Changes to a minibinder against a peptidase A2 domain-containing protein

Target, peptidase A2 domain-containing protein: MGFAYVRVTVHGRRGSREFRMLADTGSTYTVLSPESISELGLMETPYSVELTLADKRRIRAALFLAEVEVAGRRGPVLVVQVDTPTPLLGVYALETLGFKVNPKTGELEEISPEGGYLLNV

Starting binder: EGNVWIIENDNYRLEVDEDEKEIRLYDKDGNIIFRFPFDFEVDEDDMEMFKDFLRLMGYHGDFRIYRQ

Modelled complex:
């Protein structure tokens, strides 16, 4: 079982940047590094969340808001600040944009036949 | 008594729904623009942040805020 890399444009107050993110249904939130968040000027919220990392460590991470674009769909996303070499596209982002991960291939698919979570801004 | 915050103007209506834990944006005709899940608690002070976020995404105008 593998996860596909997805091209994601992230828009913030200071600019936009395209990332190759791993679409990861094991992550509630989209994950970006502190450097990336600062570079883009993502909007900091007063909220934070506890995360359990793959090695079982628990950390507390601040939440940021961004707008993202994936395969022609655009929408808001919650981003956690974690110093990691690989950015992740999380479940909340997938839901907002109306995608799911194909469990056999790891690739993104539109939610169909209903398609009720498509966002075209 | 309501649990939905409304941020709206003549063109847009944002609902911050504390019960469903969902933020929904509608255009003036009532069409959904996006749905956005969240899992944190919100209060009145947070509504200014949501107004700023709307403007960042290009949804402009003077917004009034109230609870339903």
């Amino acid at each position: 079982m593998g996860f596909a890399y997805v091209r994601v444009t992230v828009h913030g107050r200071r600019g936009s940047r395209e990332f190759r993110m791993l679409a990861d249904t094991g992550s509630t939130y989209t994950v970006l590094s502190p450097e990336s968040i600062s570079e883009l000027g993502l909007m900091e919220t007063p909220y934070s969340v506890e995360l359990t990392l793959a090695d079982k460590r628990r950390i507390r991470a601040a939440l940021f808001l961004a707008e993202v674009e994936v395969a022609g769909r655009r929408g808001p996303v919650l981003v956690v600040q974690v110093d990691t070499p690989t950015p992740l596209l999380g479940v909340y982002a997938l839901e907002t944009l109306g995608f799911k991960v194909n469990p056999k291939t790891g690739e993104l698919e539109e939610i169909s036949p209903e398609g009720g979570y498509l966002l075209n801004v | 008594e309501g649990n939905v915050w409304i941020i709206e103007n003549d063109n847009y209506r944002l609902e911050v729904d504390e019960d469903e834990k969902e933020i929904r944006l509608y255009d003036k005709d009532g069409n959904i623009i996006f749905r956005f899940p969240f899992d944190f608690e919100v209060d009145e002070d947070d509504m200014e942040m949501f107004k700023d976020f709307l403007r960042l995404m290009g949804y402009h105008g003077d917004f009034r805020i109230y609870r339903q």

All structures and binding effects here are evaluated in silico, not measured.

Binding is evaluated for L56F with Y59P, a pair predicted to hurt it relative to the starting design. Binder L56, on the helix, lies against target R13, while Y59, in the following loop, has no consistent contact. The variant cannot be placed reliably on the target, and the two effects cannot be separated.

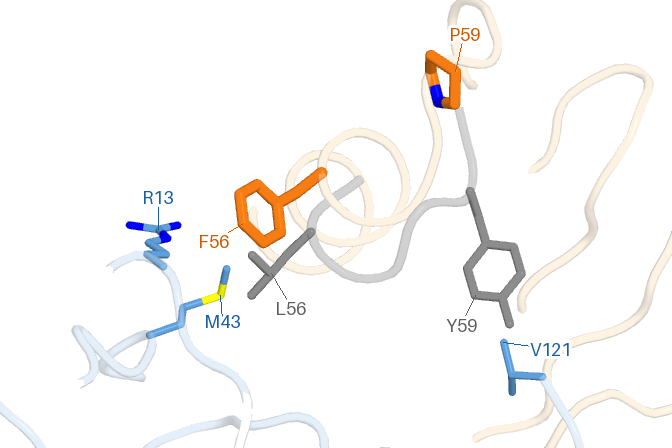
L56F and Y59P laid onto the earlier pose near target R13, M43 and V121, with old side chains gray, new ones orange and target residues blue. Only one of the repeated predictions is pictured each time, with dashes for its possible hydrogen bonds; some don't hold up in repeat predictions, and the text doesn't count them.

Predicted binding under Y59M is impaired. The binding position is again uncertain, and the tyrosine had no regular target contact to lose. It may instead support the binder's own fold.

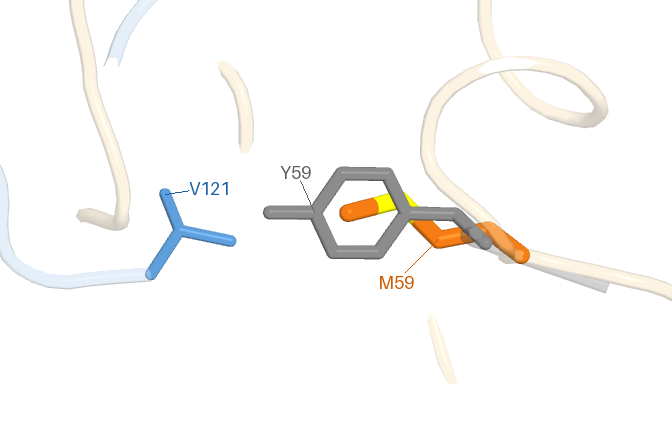
Y59M laid onto the earlier pose near target V121.

The variant with I32L and M49F is modelled as a better binder. Loop position 32 stays clear of the target with either residue. On the helix, M49 meets target T45, P46 and Y47; F49 keeps the first two and trades Y47 for M43 and L65, while binder V42 picks up Y47. A broad ring on this largely nonpolar patch is the likelier cause, though it is not tested alone. Both changes enter the incumbent, the best design so far.

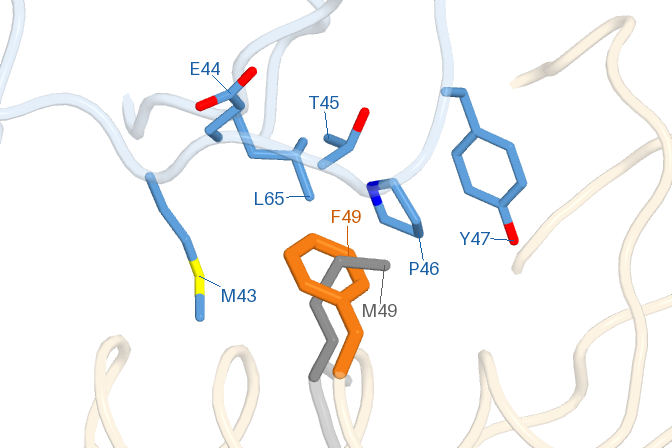
M49F with target M43, T45, P46, Y47 and L65.

Owing to F36N, the modelled complex weakens greatly. Binder F36, on the fourth strand, rests on target P76, L78 and T96, whereas the asparagine variant finds no dependable placement. A polar amide probably makes a poor partner for this hydrophobic surface.

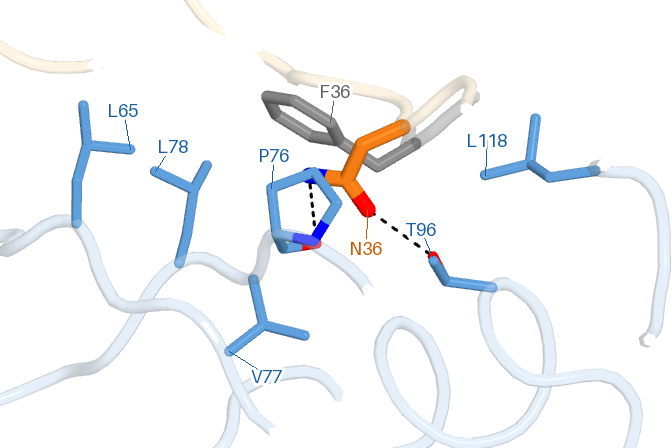
F36N with target L65, P76, L78 and T96.

Binding is evaluated for R35I with F38P, which together are predicted to hurt it badly. In the incumbent, strand residue R35 only grazes target T96, and loop residue F38 brushes target L78 and Y92. The variant has no trustworthy bound arrangement. Such light contacts hardly explain the loss; proline might distort the backbone as it leaves the strand.

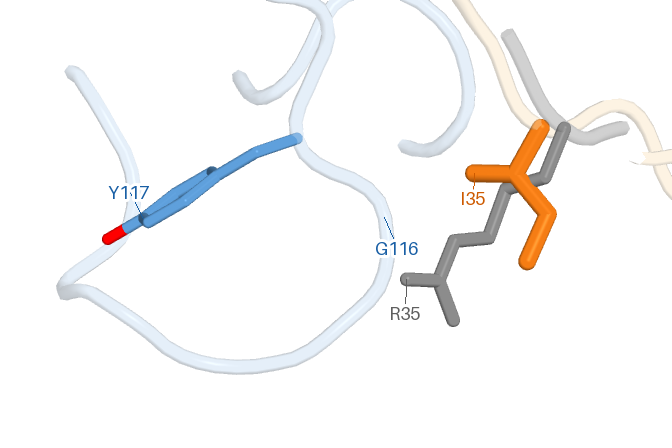
R35I near target G116 and Y117.

Predicted binding under L32K is preserved. Neither residue engages the target from this loop, which may be why a charge is tolerated. With nothing gained, the incumbent keeps L32.

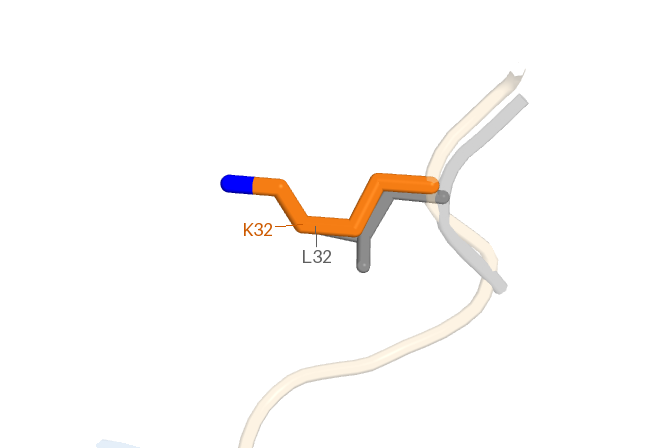
L32K, with no target residue close enough to draw.

The D46Y variant is expected to be a worse binder. Binder D46, on the helix, sits against target Y47 and hydrogen-bonds to it. With tyrosine the placement becomes uncertain, plausibly because a bulky ring cannot reproduce the short carboxylate's bond.

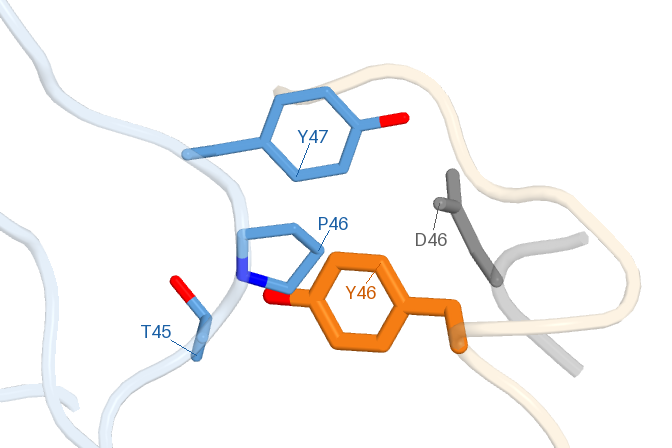
D46Y with target T45, P46 and Y47.

Owing to D39P, the modelled complex strengthens greatly. This loop position gives up a hydrogen bond to target Y29 and settles against target Y92. Its neighbours rearrange: binder F38 gains target Y47 and L78, F36 swaps L78 for L65, F40 leaves L78, and V42 leaves Y47. Proline may stiffen the loop in a favorable shape while offering Y92 a nonpolar ring. This variant becomes the incumbent.

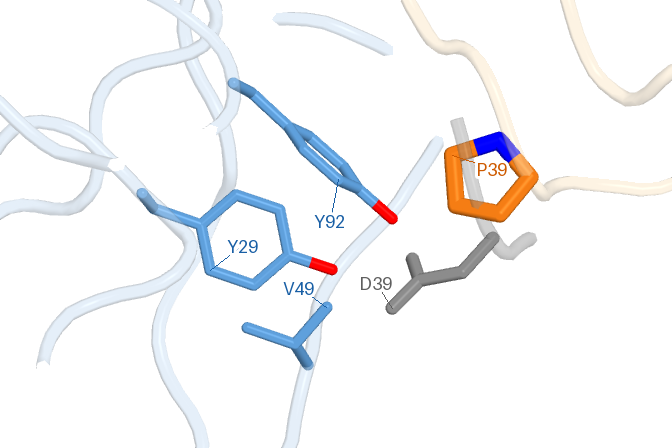
D39P with target Y29, V49 and Y92.

Binding is evaluated for F36H with D46A, a combination predicted to hurt it. H36 keeps target P76 and T96, loses L65 and adds L78 and Y92, while A46 loses the hydrogen bond to target Y47 and scarcely reaches it. New backbone hydrogen bonds, from binder R35 to target T96 and binder E41 to target Y47, do not compensate, nor does binder F53 reaching target A66. Either the more polar ring or the missing carboxylate could be responsible.

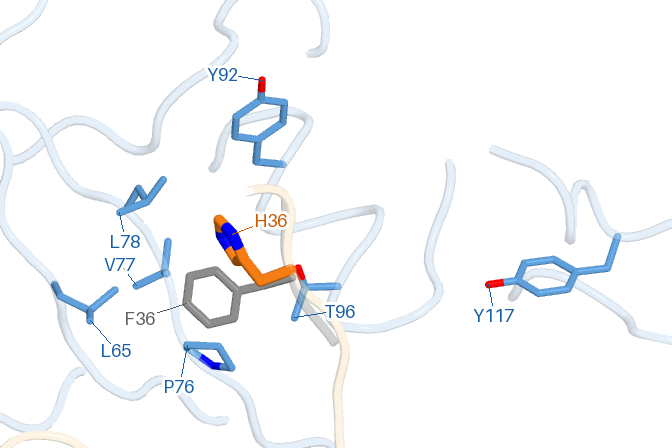
F36H with target L65, P76, L78, Y92 and T96.

Predicted binding under F49H is severely impaired. Where phenylalanine covers target M43, T45, P46 and L65, histidine only skims M43, and binder M57 also loses target P76. The helix seems to need a large hydrophobic side chain here, and a smaller, polar ring does not serve.

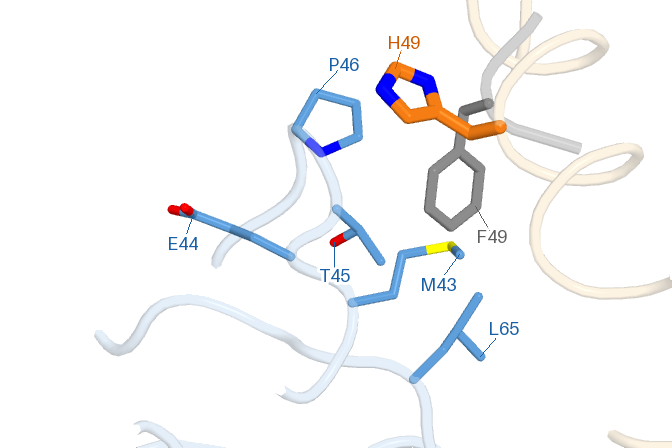
F49H with target M43, T45, P46 and L65.

The variant with I33M and R35I is modelled as a worse binder. Both strand positions lie near the target's C-terminal end. Position 33 exchanges a faint contact with target N120 for faint ones with Y117 and L119, and position 35 keeps target Y117 and adds L118. Meanwhile binder F36 loses target L65, so the extra contact at the edge may come at the expense of central packing.

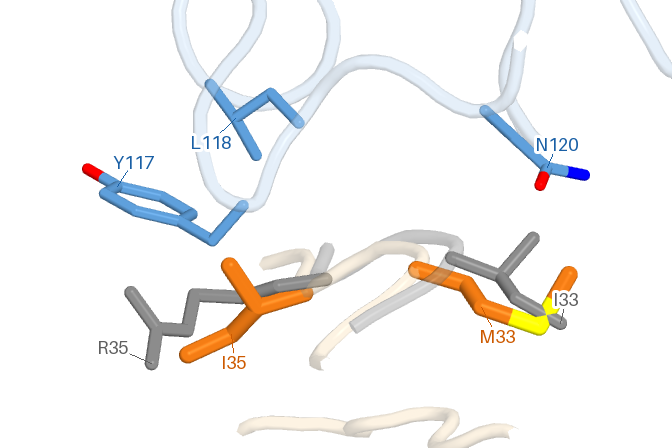
R35I and I33M with target Y117, L118 and N120.

Owing to R35E with F40L, the modelled complex weakens. E35 gives up the arginine's contact with target Y117 and only just reaches T96. In the loop, L40 retains target Y47 and L63 but falls short of target V49. Each change sheds some packing, and the charge reversal may matter too, so the cause stays open.

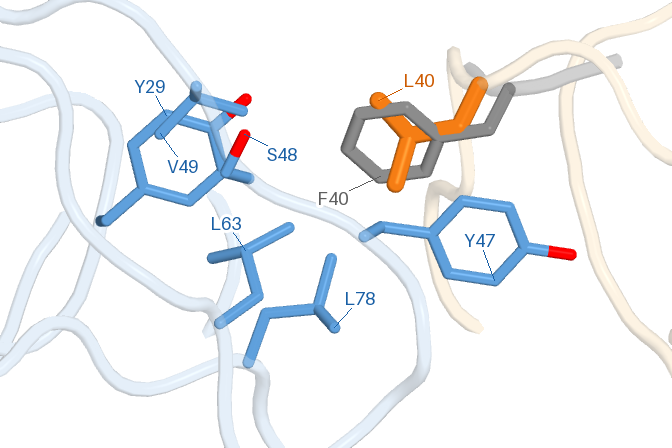
F40L with target Y47, V49 and L63.

Binding is evaluated for F36Y, which is predicted to hurt it badly. Tyrosine keeps target P76 and T96, loses L65, adds V77, L78 and Y92, and hydrogen-bonds to the L78 backbone. The added contacts do not explain the drop. As with asparagine and histidine, the cost may lie in burying a polar group at this site.

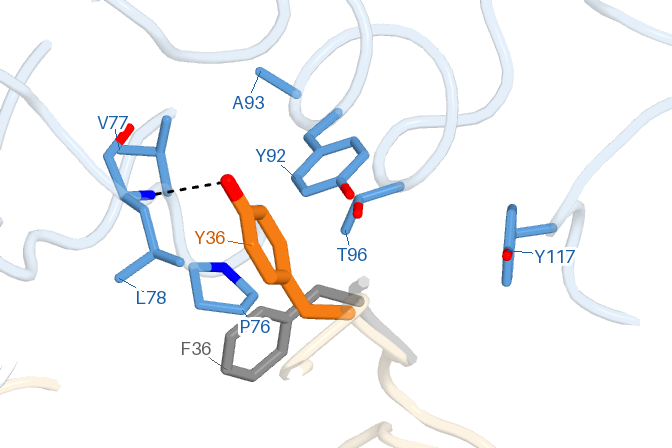
F36Y with target P76, V77, L78, Y92 and T96.

Predicted binding under F34V with D52I is severely impaired. Strand residue F34 leans on target P76, and helix residue D52 is only marginally in touch with target M43. The variant cannot be positioned with confidence. Shrinking the ring could remove support at P76, but the isoleucine may contribute as well.

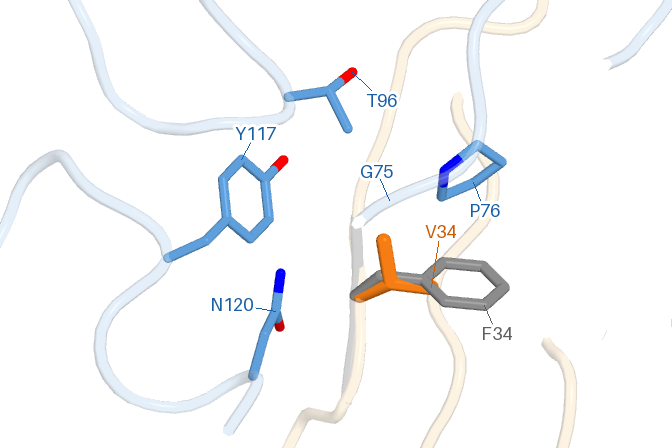
F34V laid onto the earlier pose near target G75, P76 and T96.

M57Q comes out as probably neutral in the prediction. On the helix, methionine contacts target E67 and P76, while glutamine keeps just a light touch on E67. These contacts appear to contribute little, and the incumbent retains M57.

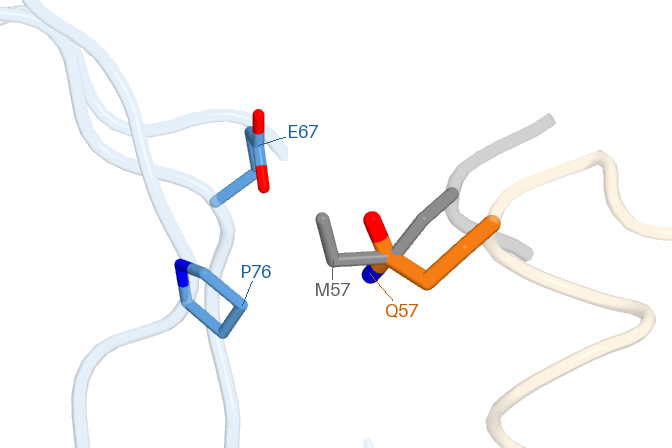
M57Q with target E67 and P76.

With F36V, the modelled complex holds about as well as before. Valine keeps target P76 but not L65 or T96. Binder R35 gains a backbone hydrogen bond to target T96, and binder F49 loses target L65. Set against the polar replacements, this suggests that hydrophobicity matters more than size at position 36. The incumbent keeps F36.

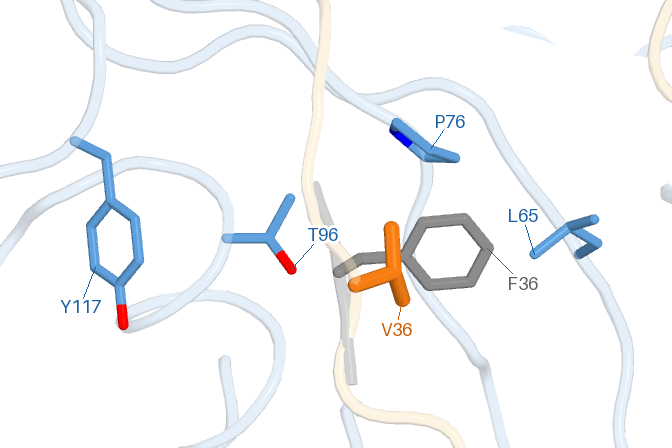
F36V with target L65, P76 and T96.

Binding is evaluated for L56F alone, which is predicted to help it greatly. Leucine reaches target R13 and M43; phenylalanine holds both and extends to G12, L65 and A66, apparently filling space beside the helix that leucine leaves open. This points to Y59P as the liability in the first variant, although the surrounding design has changed since then. L56F is kept.

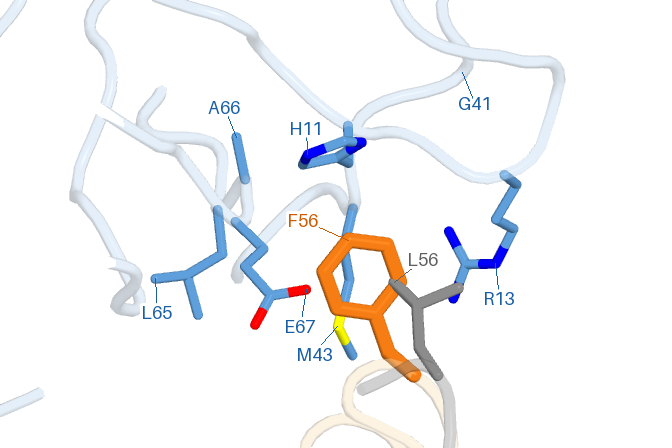
L56F with target R13, M43, L65 and A66.

This variant is the best overall. It carries I32L, D39P, M49F and L56F, has a confidently modelled interface, and is predicted to bind far better than the start.

Final binder: EGNVWIIENDNYRLEVDEDEKEIRLYDKDGNLIFRFPFPFEVDEDDMEFFKDFLRFMGYHGDFRIYRQ

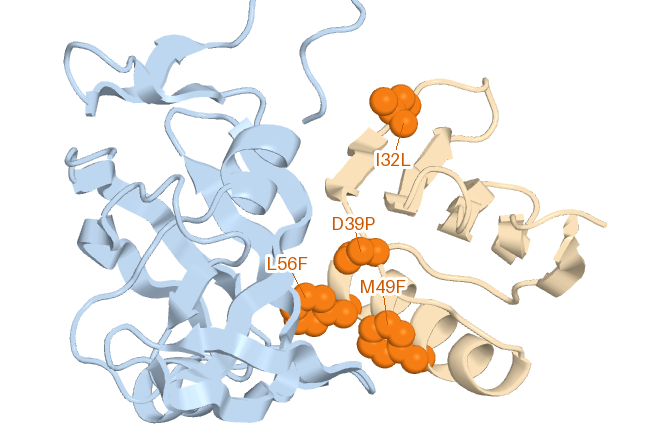
The final complex, with the target pale blue, the binder pale orange and side chains that differ from the start as orange spheres.

The predictions favor broad nonpolar coverage of this target's strands. From the binder's helix, phenylalanines at 49, 53 and 56 surround target M43 and together reach Y47, L65, P76 and R13; the variants support large hydrophobic rings at 49 and 56, while 53 is untested. From the strand, F34 and a nonpolar residue at 36, phenylalanine or valine, cover target P76. In the loop, P37 and P39 meet target Y92, with proline strongly preferred to aspartate at 39, and F38 and F40 lie against target Y47, which also hydrogen-bonds to binder D46.

The predictions disfavor polar groups at binder positions 36 and 49, even when one adds a hydrogen bond, and they disfavor replacing D46 or Y59. Binder F34, R35, F38 and F40 are changed only in pairs, all of which fare worse, so keeping them is the cautious choice. Positions 32 and 57 tolerate the polar residues tried.